User: My target is an iron-molybdenum cofactor biosynthesis protein, possibly just one domain, from a candidate division WOR-3 bacterium.

Target: MIKKIATASEDGKVLSSHFGRAKGFVIIEVENSEIKSISFVPNSEPCGNHECDEYHGEHHSRGSKHERILKNLEGVDIVIAGGMGGAIYEELKRAGKQVFITDQRDIMEAIKLLLEGKLDNLEELLH

Starting nanobody: QVQLQESGGGLVQAGGSLRLSCAASGSYLSLFRMGWYRQAPGKEREFVATISSGGSTNYADSVKGRFTISRDNAKNTVYLQMNSLKPEDTAVYYCAVTARGPYFPGGPFEYWGQGTQVTVSS

Co-folded model of the target and the binder:
């Protein structure tokens, strides 16, 4: 069985403490404890620096941002993050995902610990 | 980053044996399939052997029965035992680790060693 693990990152190497605002997600596919693929999914918003205006005086609701994150992570079984907000944490769990908040910094070391059953979930690192 | 370093190459007479080693720098490399490739002068790099994280092996037809790939995950090291060597085995041998898919910030997950020369004389 293939499992998909998502991490948020700015550089593809280090776990971001800002899960929902990172530049993207590193998606890792694992089968029988062997990494089969590694890919990067940009966390691009529809509005870029040069292609659309920011909305003046308006803020996107928390639910709208969380829906976008959940859509980007469709099919992902496990999430590892250096930190995230408590609300998105609960929404990911409600969506059936296993979530680990960790003080590990290196993505690949975190994956190794996860697959060895040694990665702790540190809820005290939630924002 | 991942760094791979081969050793064990040299000059050997036909019929002889050599054992190549590939030391890897990352502790997580036990989670990846690793392999050996070779390149003779003026030729394209060709596949020699691979070994999965669980120890399953695959070989090029030209080396089956003569070469054995193995790994020691505790030492992050992969080996290539080469027996019954022939002059056509003369090449620079490289170890590598690869994974499918683009790994955007830094390119694909693909790392190669510097290579070690194997020369088989008749």
């Amino acid at each position: 069985m293939i499992k998909k693990i998502a991490t948020a990152s700015e550089d593809g190497k280090v776990l971001s403490s800002h899960f929902g605002r990172a530049k993207g997600f590193v998606i890792i596919e694992v089968e029988n404890s062997e990494i089969k693929s590694i890919s990067f999914v940009p966390n691009s918003e529809p509005c870029g620096n040069h292609e659309c205006d920011e909305y003046h005086g308006e803020h996107h609701s928390r639910g709208s941002k969380h829906e976008r994150i959940l859509k980007n992570l469709e099919g992902v079984d496990i999430v590892i993050a250096g930190g995230m907000g408590g609300a998105i944490y609960e929404e990911l769990k409600r969506a059936g995902k296993q979530v680990f908040i960790t003080d590990q910094r290196d993505i690949m070391e975190a994956i190794k610990l996860l697959l060895e059953g040694k990665l702790d979930n540190l809820e005290e690192l939630l924002h | 980053q991942v760094q791979l370093q081969e050793s064990g190459g040299g000059l050997v007479q036909a019929g002889g044996s050599l054992r190549l080693s590939c030391a890897a720098s990352g502790s997580y490399l036990s989670l990846f399939r690793m392999g050996w490739y070779r390149q003779a002068p003026g030729k394209e790099r060709e596949f020699v052997a691979t070994i999965s994280s669980g120890g399953s092996t695959n070989y090029a037809d030209s080396v089956k029965g003569r070469f054995t790939i193995s790994r020691d995950n505790a030492k992050n090291t992969v080996y290539l035992q080469m027996n019954s060597l022939k002059p056509e085995d003369t090449a620079v041998y490289y170890c590598a680790v690869t994974a499918r898919g683009p790994y955007f910030p830094g390119g694909p997950f693909e790392y190669w060693g510097q290579g070690t020369q194997v020369t088989v004389s008749s």

Where is the site?

Reply: It spans the target's E34–F40 strand, the D11–K13 loop and the M108–L115 helix. Numbering is sequential along each chain, not by an antibody scheme. All structures and outcomes here are computed, and none is measured in a lab.

User: What does R33K+A99L do? The nanobody's R33 forms a salt bridge with target E34 but lies near positive K36, while A99 rests against target S37 and I38.

Reply: Computed binding goes up, making this design the current lead. K33 only grazes E34, L99 packs against I38, and binder R100 loses its backbone bonds to the strand. Added hydrophobic contact may compensate, since binder Y28 gains target E109 and binder L31 trades L115 for I111.

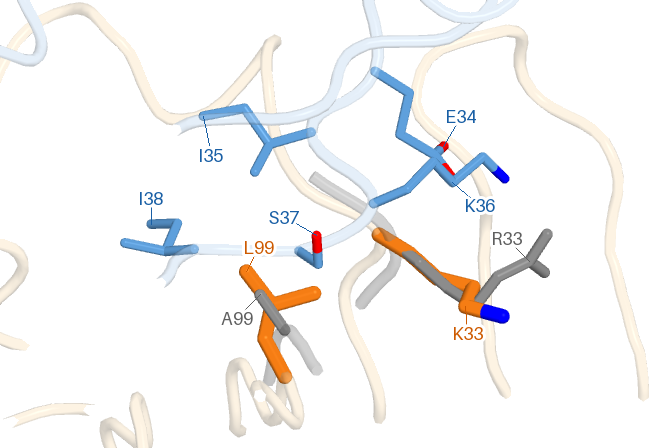
R33K+A99L beside target E34–I38, with old side chains gray, new ones orange and target residues blue. In every panel, a dashed line is a polar contact in that particular model; the text counts only contacts that most of the models share.

User: What about L99A+P102E? L99 touches target I38, and P102 touches S39.

Reply: The pair is predicted to improve binding and becomes the current lead. A99 skims the strand, E102 makes a backbone hydrogen bond with target F40, and binder R100 gains a salt bridge to E29. Binder F32 also reaches M108. Unlike proline, glutamate has a backbone NH, which may help CDR3 pair with the strand.

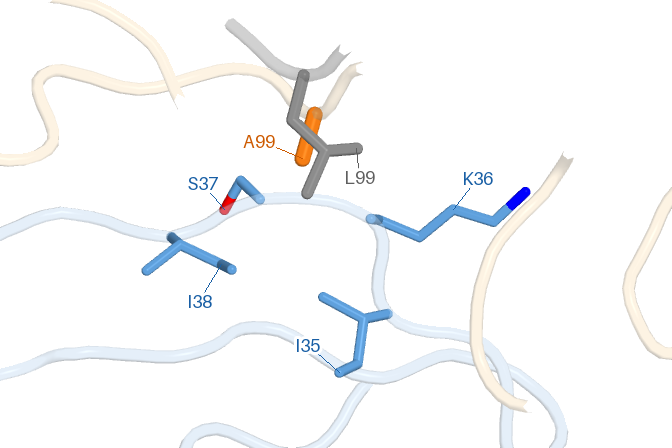
L99A beside target I35–I38.

User: And R100V+Y103F? Besides its salt bridge, R100 bonds backbone to backbone with target K36 and I38. Y103 hydrogen-bonds to G12's backbone and packs against I38.

Reply: Computed binding falls steeply, and the model cannot place the nanobody reliably. Valine lacks the charge and phenylalanine the hydroxyl, so either loss could be responsible.

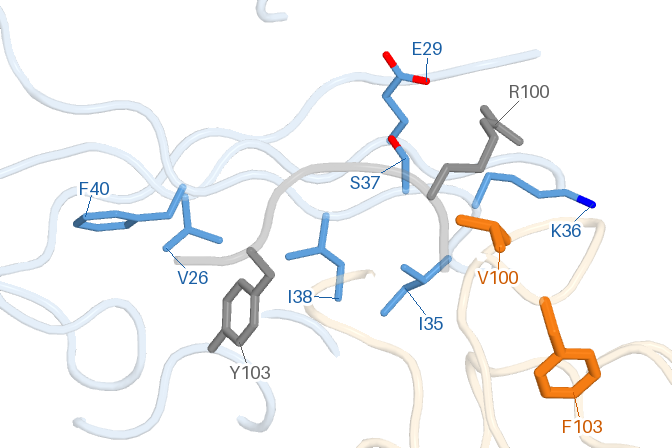
R100V+Y103F overlaid on the earlier pose, near target E29, K36, I38 and F40.

User: How does F32D+Y103E fare? F32 lies against target I35, I38 and M108, and Y103 against G12 and I38.

Reply: It is predicted to be very harmful, with no dependable binding position. Negative charges probably suit this hydrophobic surface poorly compared with aromatic rings.

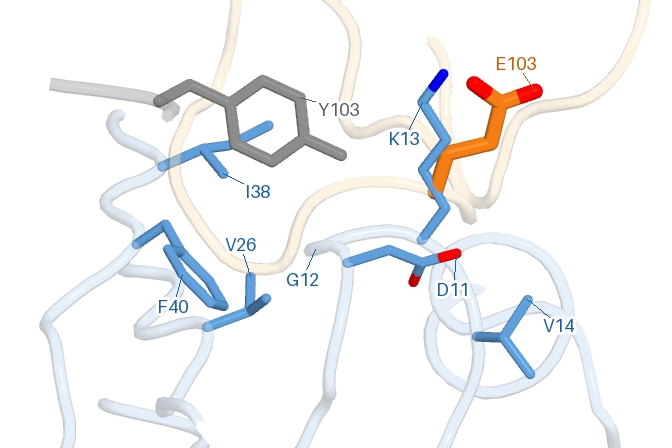
Y103E overlaid on the earlier pose, near target D11, G12, I38 and F40.

User: Take S27T+S52Q+F109I. Binder S27 hydrogen-bonds to target E109, S52 grazes E34, and F109 packs against I38.

Reply: Computed binding drops sharply. T27 merely brushes M108, Q52 adds nothing, and I109 has no lasting contact. Binder E102 shifts its backbone bond from F40 to I38, and Y103 loses its bond to G12, suggesting that CDR3 slips without F109's ring.

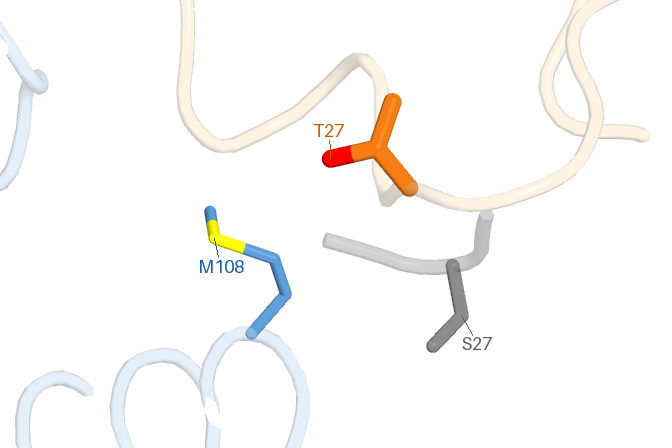
S27T near target M108, with the old binder overlaid on the new pose.

User: What happens with S52A+S53Q+R100G? S52 brushes target E34, S53 bonds to it through both backbone and side chain, and R100 engages E29 and the strand.

Reply: These edits are predicted to impair binding severely. A52 still grazes E34, while Q53 and G100 keep their backbone bonds but lose the side-chain ones. Backbone pairing alone seems insufficient, and glycine may also loosen the loop.

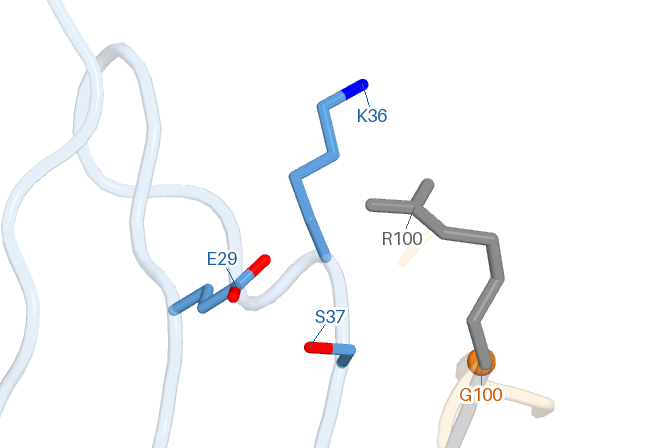
R100G beside target E29, K36 and S37.

User: And Y28L+R100N+F104L? Y28 rests on target M108 and K112, R100 pairs with E29, and F104 packs against F40.

Reply: Computed binding goes far down, leaving the placement uncertain. Two rings and a charge disappear together, so the cause cannot be narrowed to one.

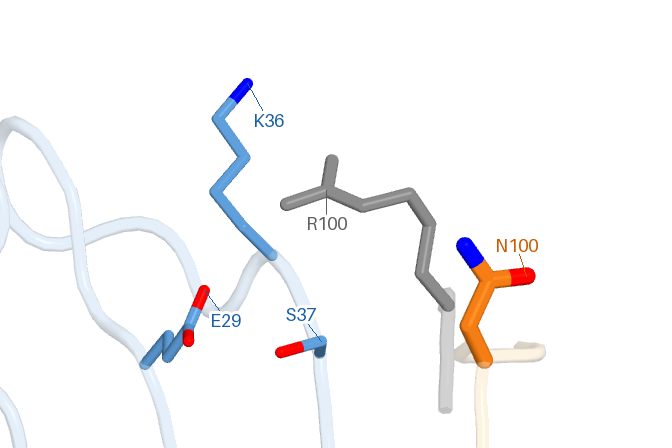
R100N beside target E29, K36 and S37.

User: What of R100L+F104Y, at those same contacts with target E29, the strand and F40?

Reply: This is predicted to be harmful. Y104 still meets F40, but L100 keeps only the backbone bond to I38. Losing arginine's interactions is the likelier explanation.

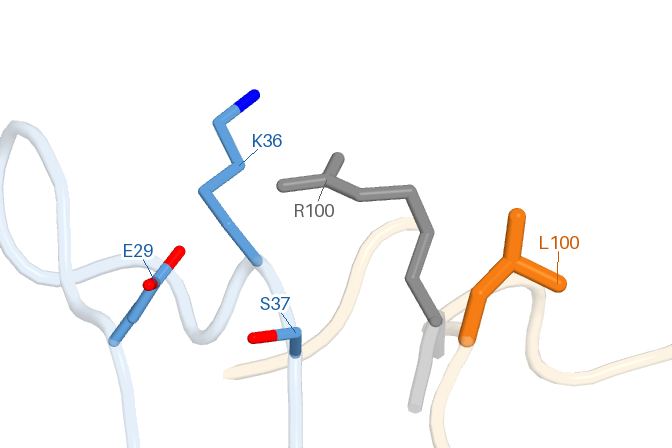
R100L beside target E29, K36 and S37.

User: How about K33R+F104P? Binder K33 sits near the like charge of target K36, and F104 touches F40.

Reply: Computed binding is about unchanged, so the current lead stays. R33 regains the E34 salt bridge but remains near K36, and P104 packs against F40. Proline's ring can apparently serve here, although opposing effects could be cancelling.

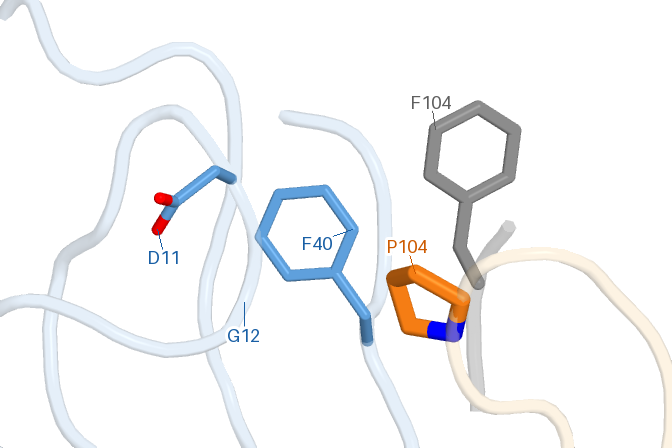
F104P beside target D11, G12 and F40.

User: And S53N+F104W? S53 has two hydrogen bonds to target E34, and F104 contacts F40.

Reply: Computed binding goes down. N53 keeps the backbone bond but turns its side chain to the backbone of target S33, while W104 touches both F40 and K23. Serine's bond to E34 may be worth more than these additions.

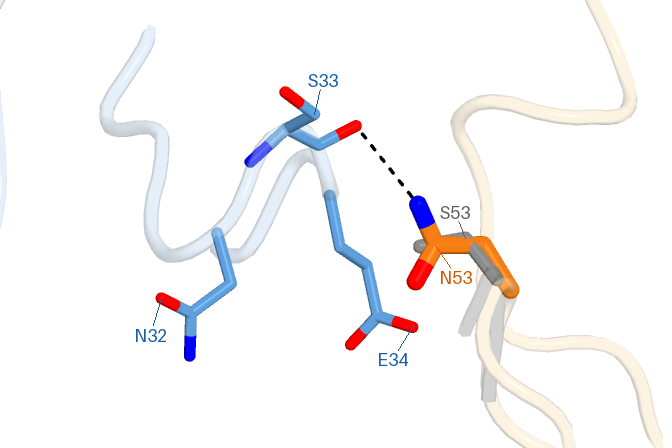
S53N beside target N32, S33 and E34.

User: What does F32R+F109V do? Both phenylalanines touch target I38, and F32 also meets I35 and M108.

Reply: It is predicted to impair binding greatly, and no convincing complex emerges. Arginine brings charge to a nonpolar patch, and valine may be too short to reach I38.

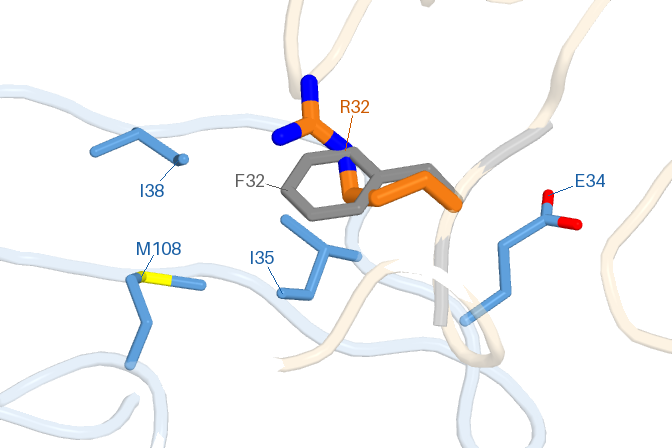
F32R overlaid on the earlier pose, near target E34, I35, I38 and M108.

User: Consider S27T+T98F+F104P. S27 bonds to target E109, T98 has no persistent target contact, and F104 lies against F40.

Reply: The combination is predicted to be helpful and becomes the current lead. P104 keeps the F40 contact, T27 gives up the hydrogen bond, F98 makes no lasting contact, and binder L31 loses L115. These contacts do not explain the gain. F98 might support CDR3 from within, but no design tests it alone.

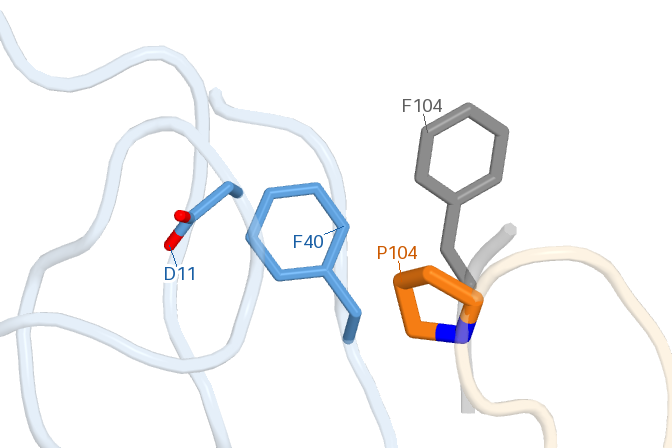
F104P beside target D11 and F40.

User: What about T27V+P104N? T27 grazes target M108, and P104 packs against F40.

Reply: Computed binding plunges, with no reliable docking position. Polar asparagine may be a poor partner for F40, though the loss of threonine's hydroxyl could also matter.

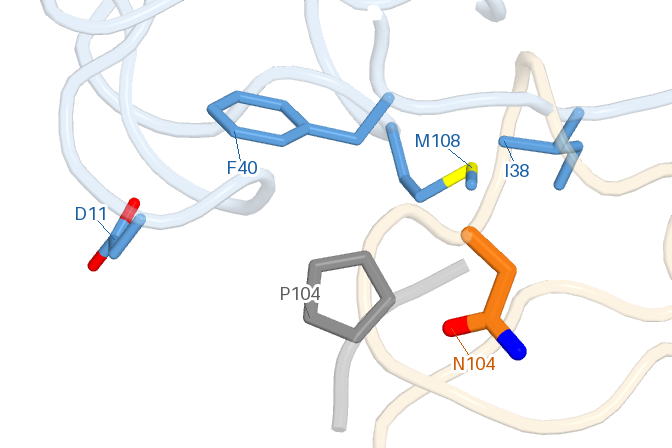
P104N overlaid on the earlier pose, near target D11, I38, F40 and M108.

User: And Y28N+P104M? Y28 covers target M108, E109 and K112, while P104 meets F40.

Reply: The pair is predicted to be highly harmful, and the arrangement becomes uncertain. Asparagine probably covers too little of the helix, and methionine lacks the compact, rigid ring of proline.

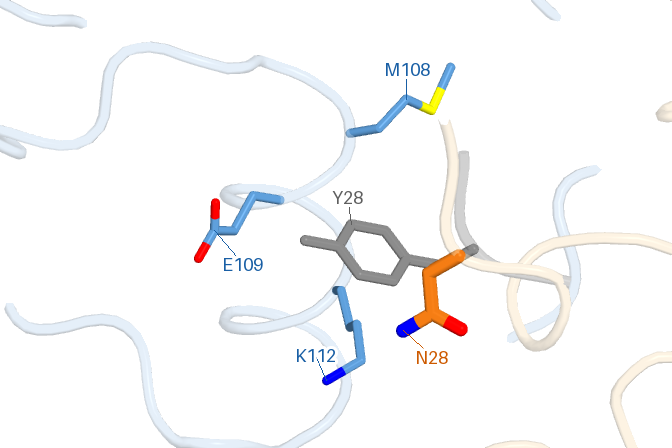
Y28N overlaid on the earlier pose, near target M108, E109 and K112.

User: How does L31N+G101E turn out? L31 shares a backbone bond with target I35 and packs against I35 and K112. G101 skims S37 through S39.

Reply: Computed binding is much lower, without a trustworthy placement. Asparagine puts a polar group in a hydrophobic contact, and glutamate may crowd the strand.

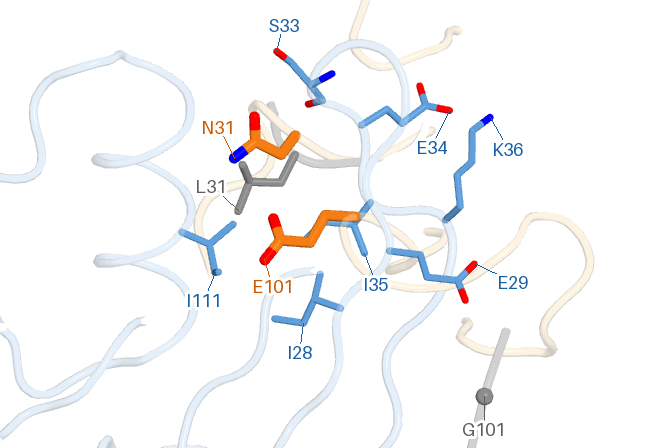
L31N+G101E overlaid on the earlier pose, near target E29, I35, K36 and I111.

User: And F32L+G101L? F32 spans target I35, I38 and M108, and G101 lies lightly along the strand.

Reply: These edits are predicted to impair binding substantially. L32 reaches only I35. L101 packs against I38, but binder E102 loses a hydrogen bond to S39 and P104 loses F40. Leucine may be too small at 32, too bulky at 101, or both.

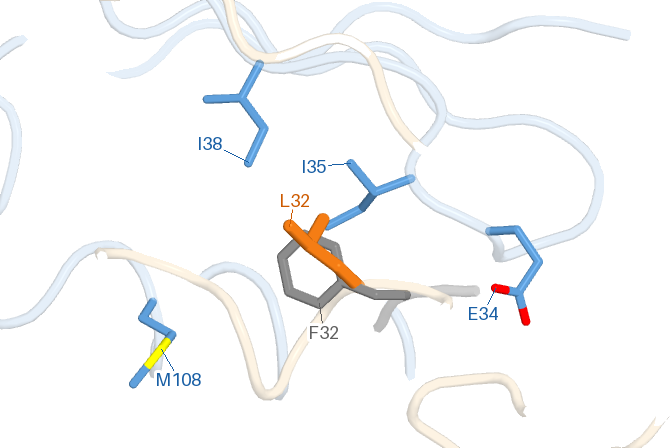
F32L beside target E34, I35, I38 and M108.

User: What about L31M+R100W? L31 sits against target I35 and K112, and R100 engages E29 and K36 through I38.

Reply: Computed binding goes down heavily, and the model settles on no clear position. Tryptophan cannot form the salt bridge, and methionine may fit differently from branched leucine.

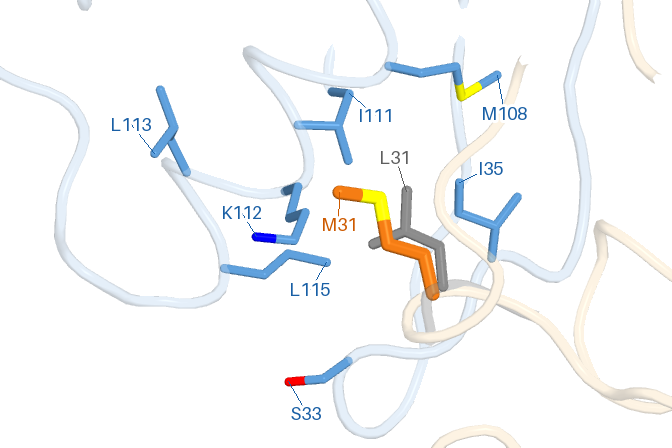
L31M overlaid on the earlier pose, near target I35, I111, K112 and L115.

User: Which design is best overall, and what does this target want?

Reply: The current lead, carrying S27T+R33K+T98F+P102E+F104P, has far better predicted binding than the start and a confidently modelled interface.

Its sequence: QVQLQESGGGLVQAGGSLRLSCAASGTYLSLFKMGWYRQAPGKEREFVATISSGGSTNYADSVKGRFTISRDNAKNTVYLQMNSLKPEDTAVYYCAVFARGEYPPGGPFEYWGQGTQVTVSS

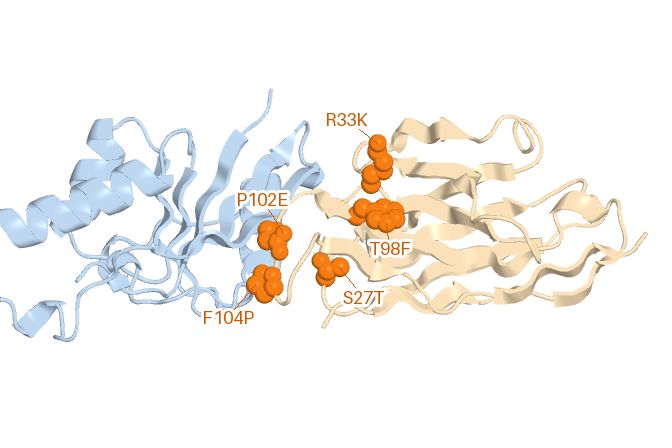
The final complex, target pale blue and binder pale orange, with side chains that differ from the start as orange spheres.

Edits always come in groups, so each position's role is an inference. The predictions favor a CDR3 paired with the target strand through the backbones of R100 and E102, with arginine also reaching target E29 and a small glycine between them. They favor hydrophobic cover of target I35, I38 and the helix by binder Y28, L31, F32, Y103 and F109. Binder S53 offers a short hydrogen-bond donor to E34, Y103 a hydroxyl to G12, and proline or phenylalanine at 104 a ring against F40.

They argue against replacing R100, enlarging S53 or G101, shrinking the aromatic residues at 28, 32 and 109, or putting polar and charged side chains into the hydrophobic contacts.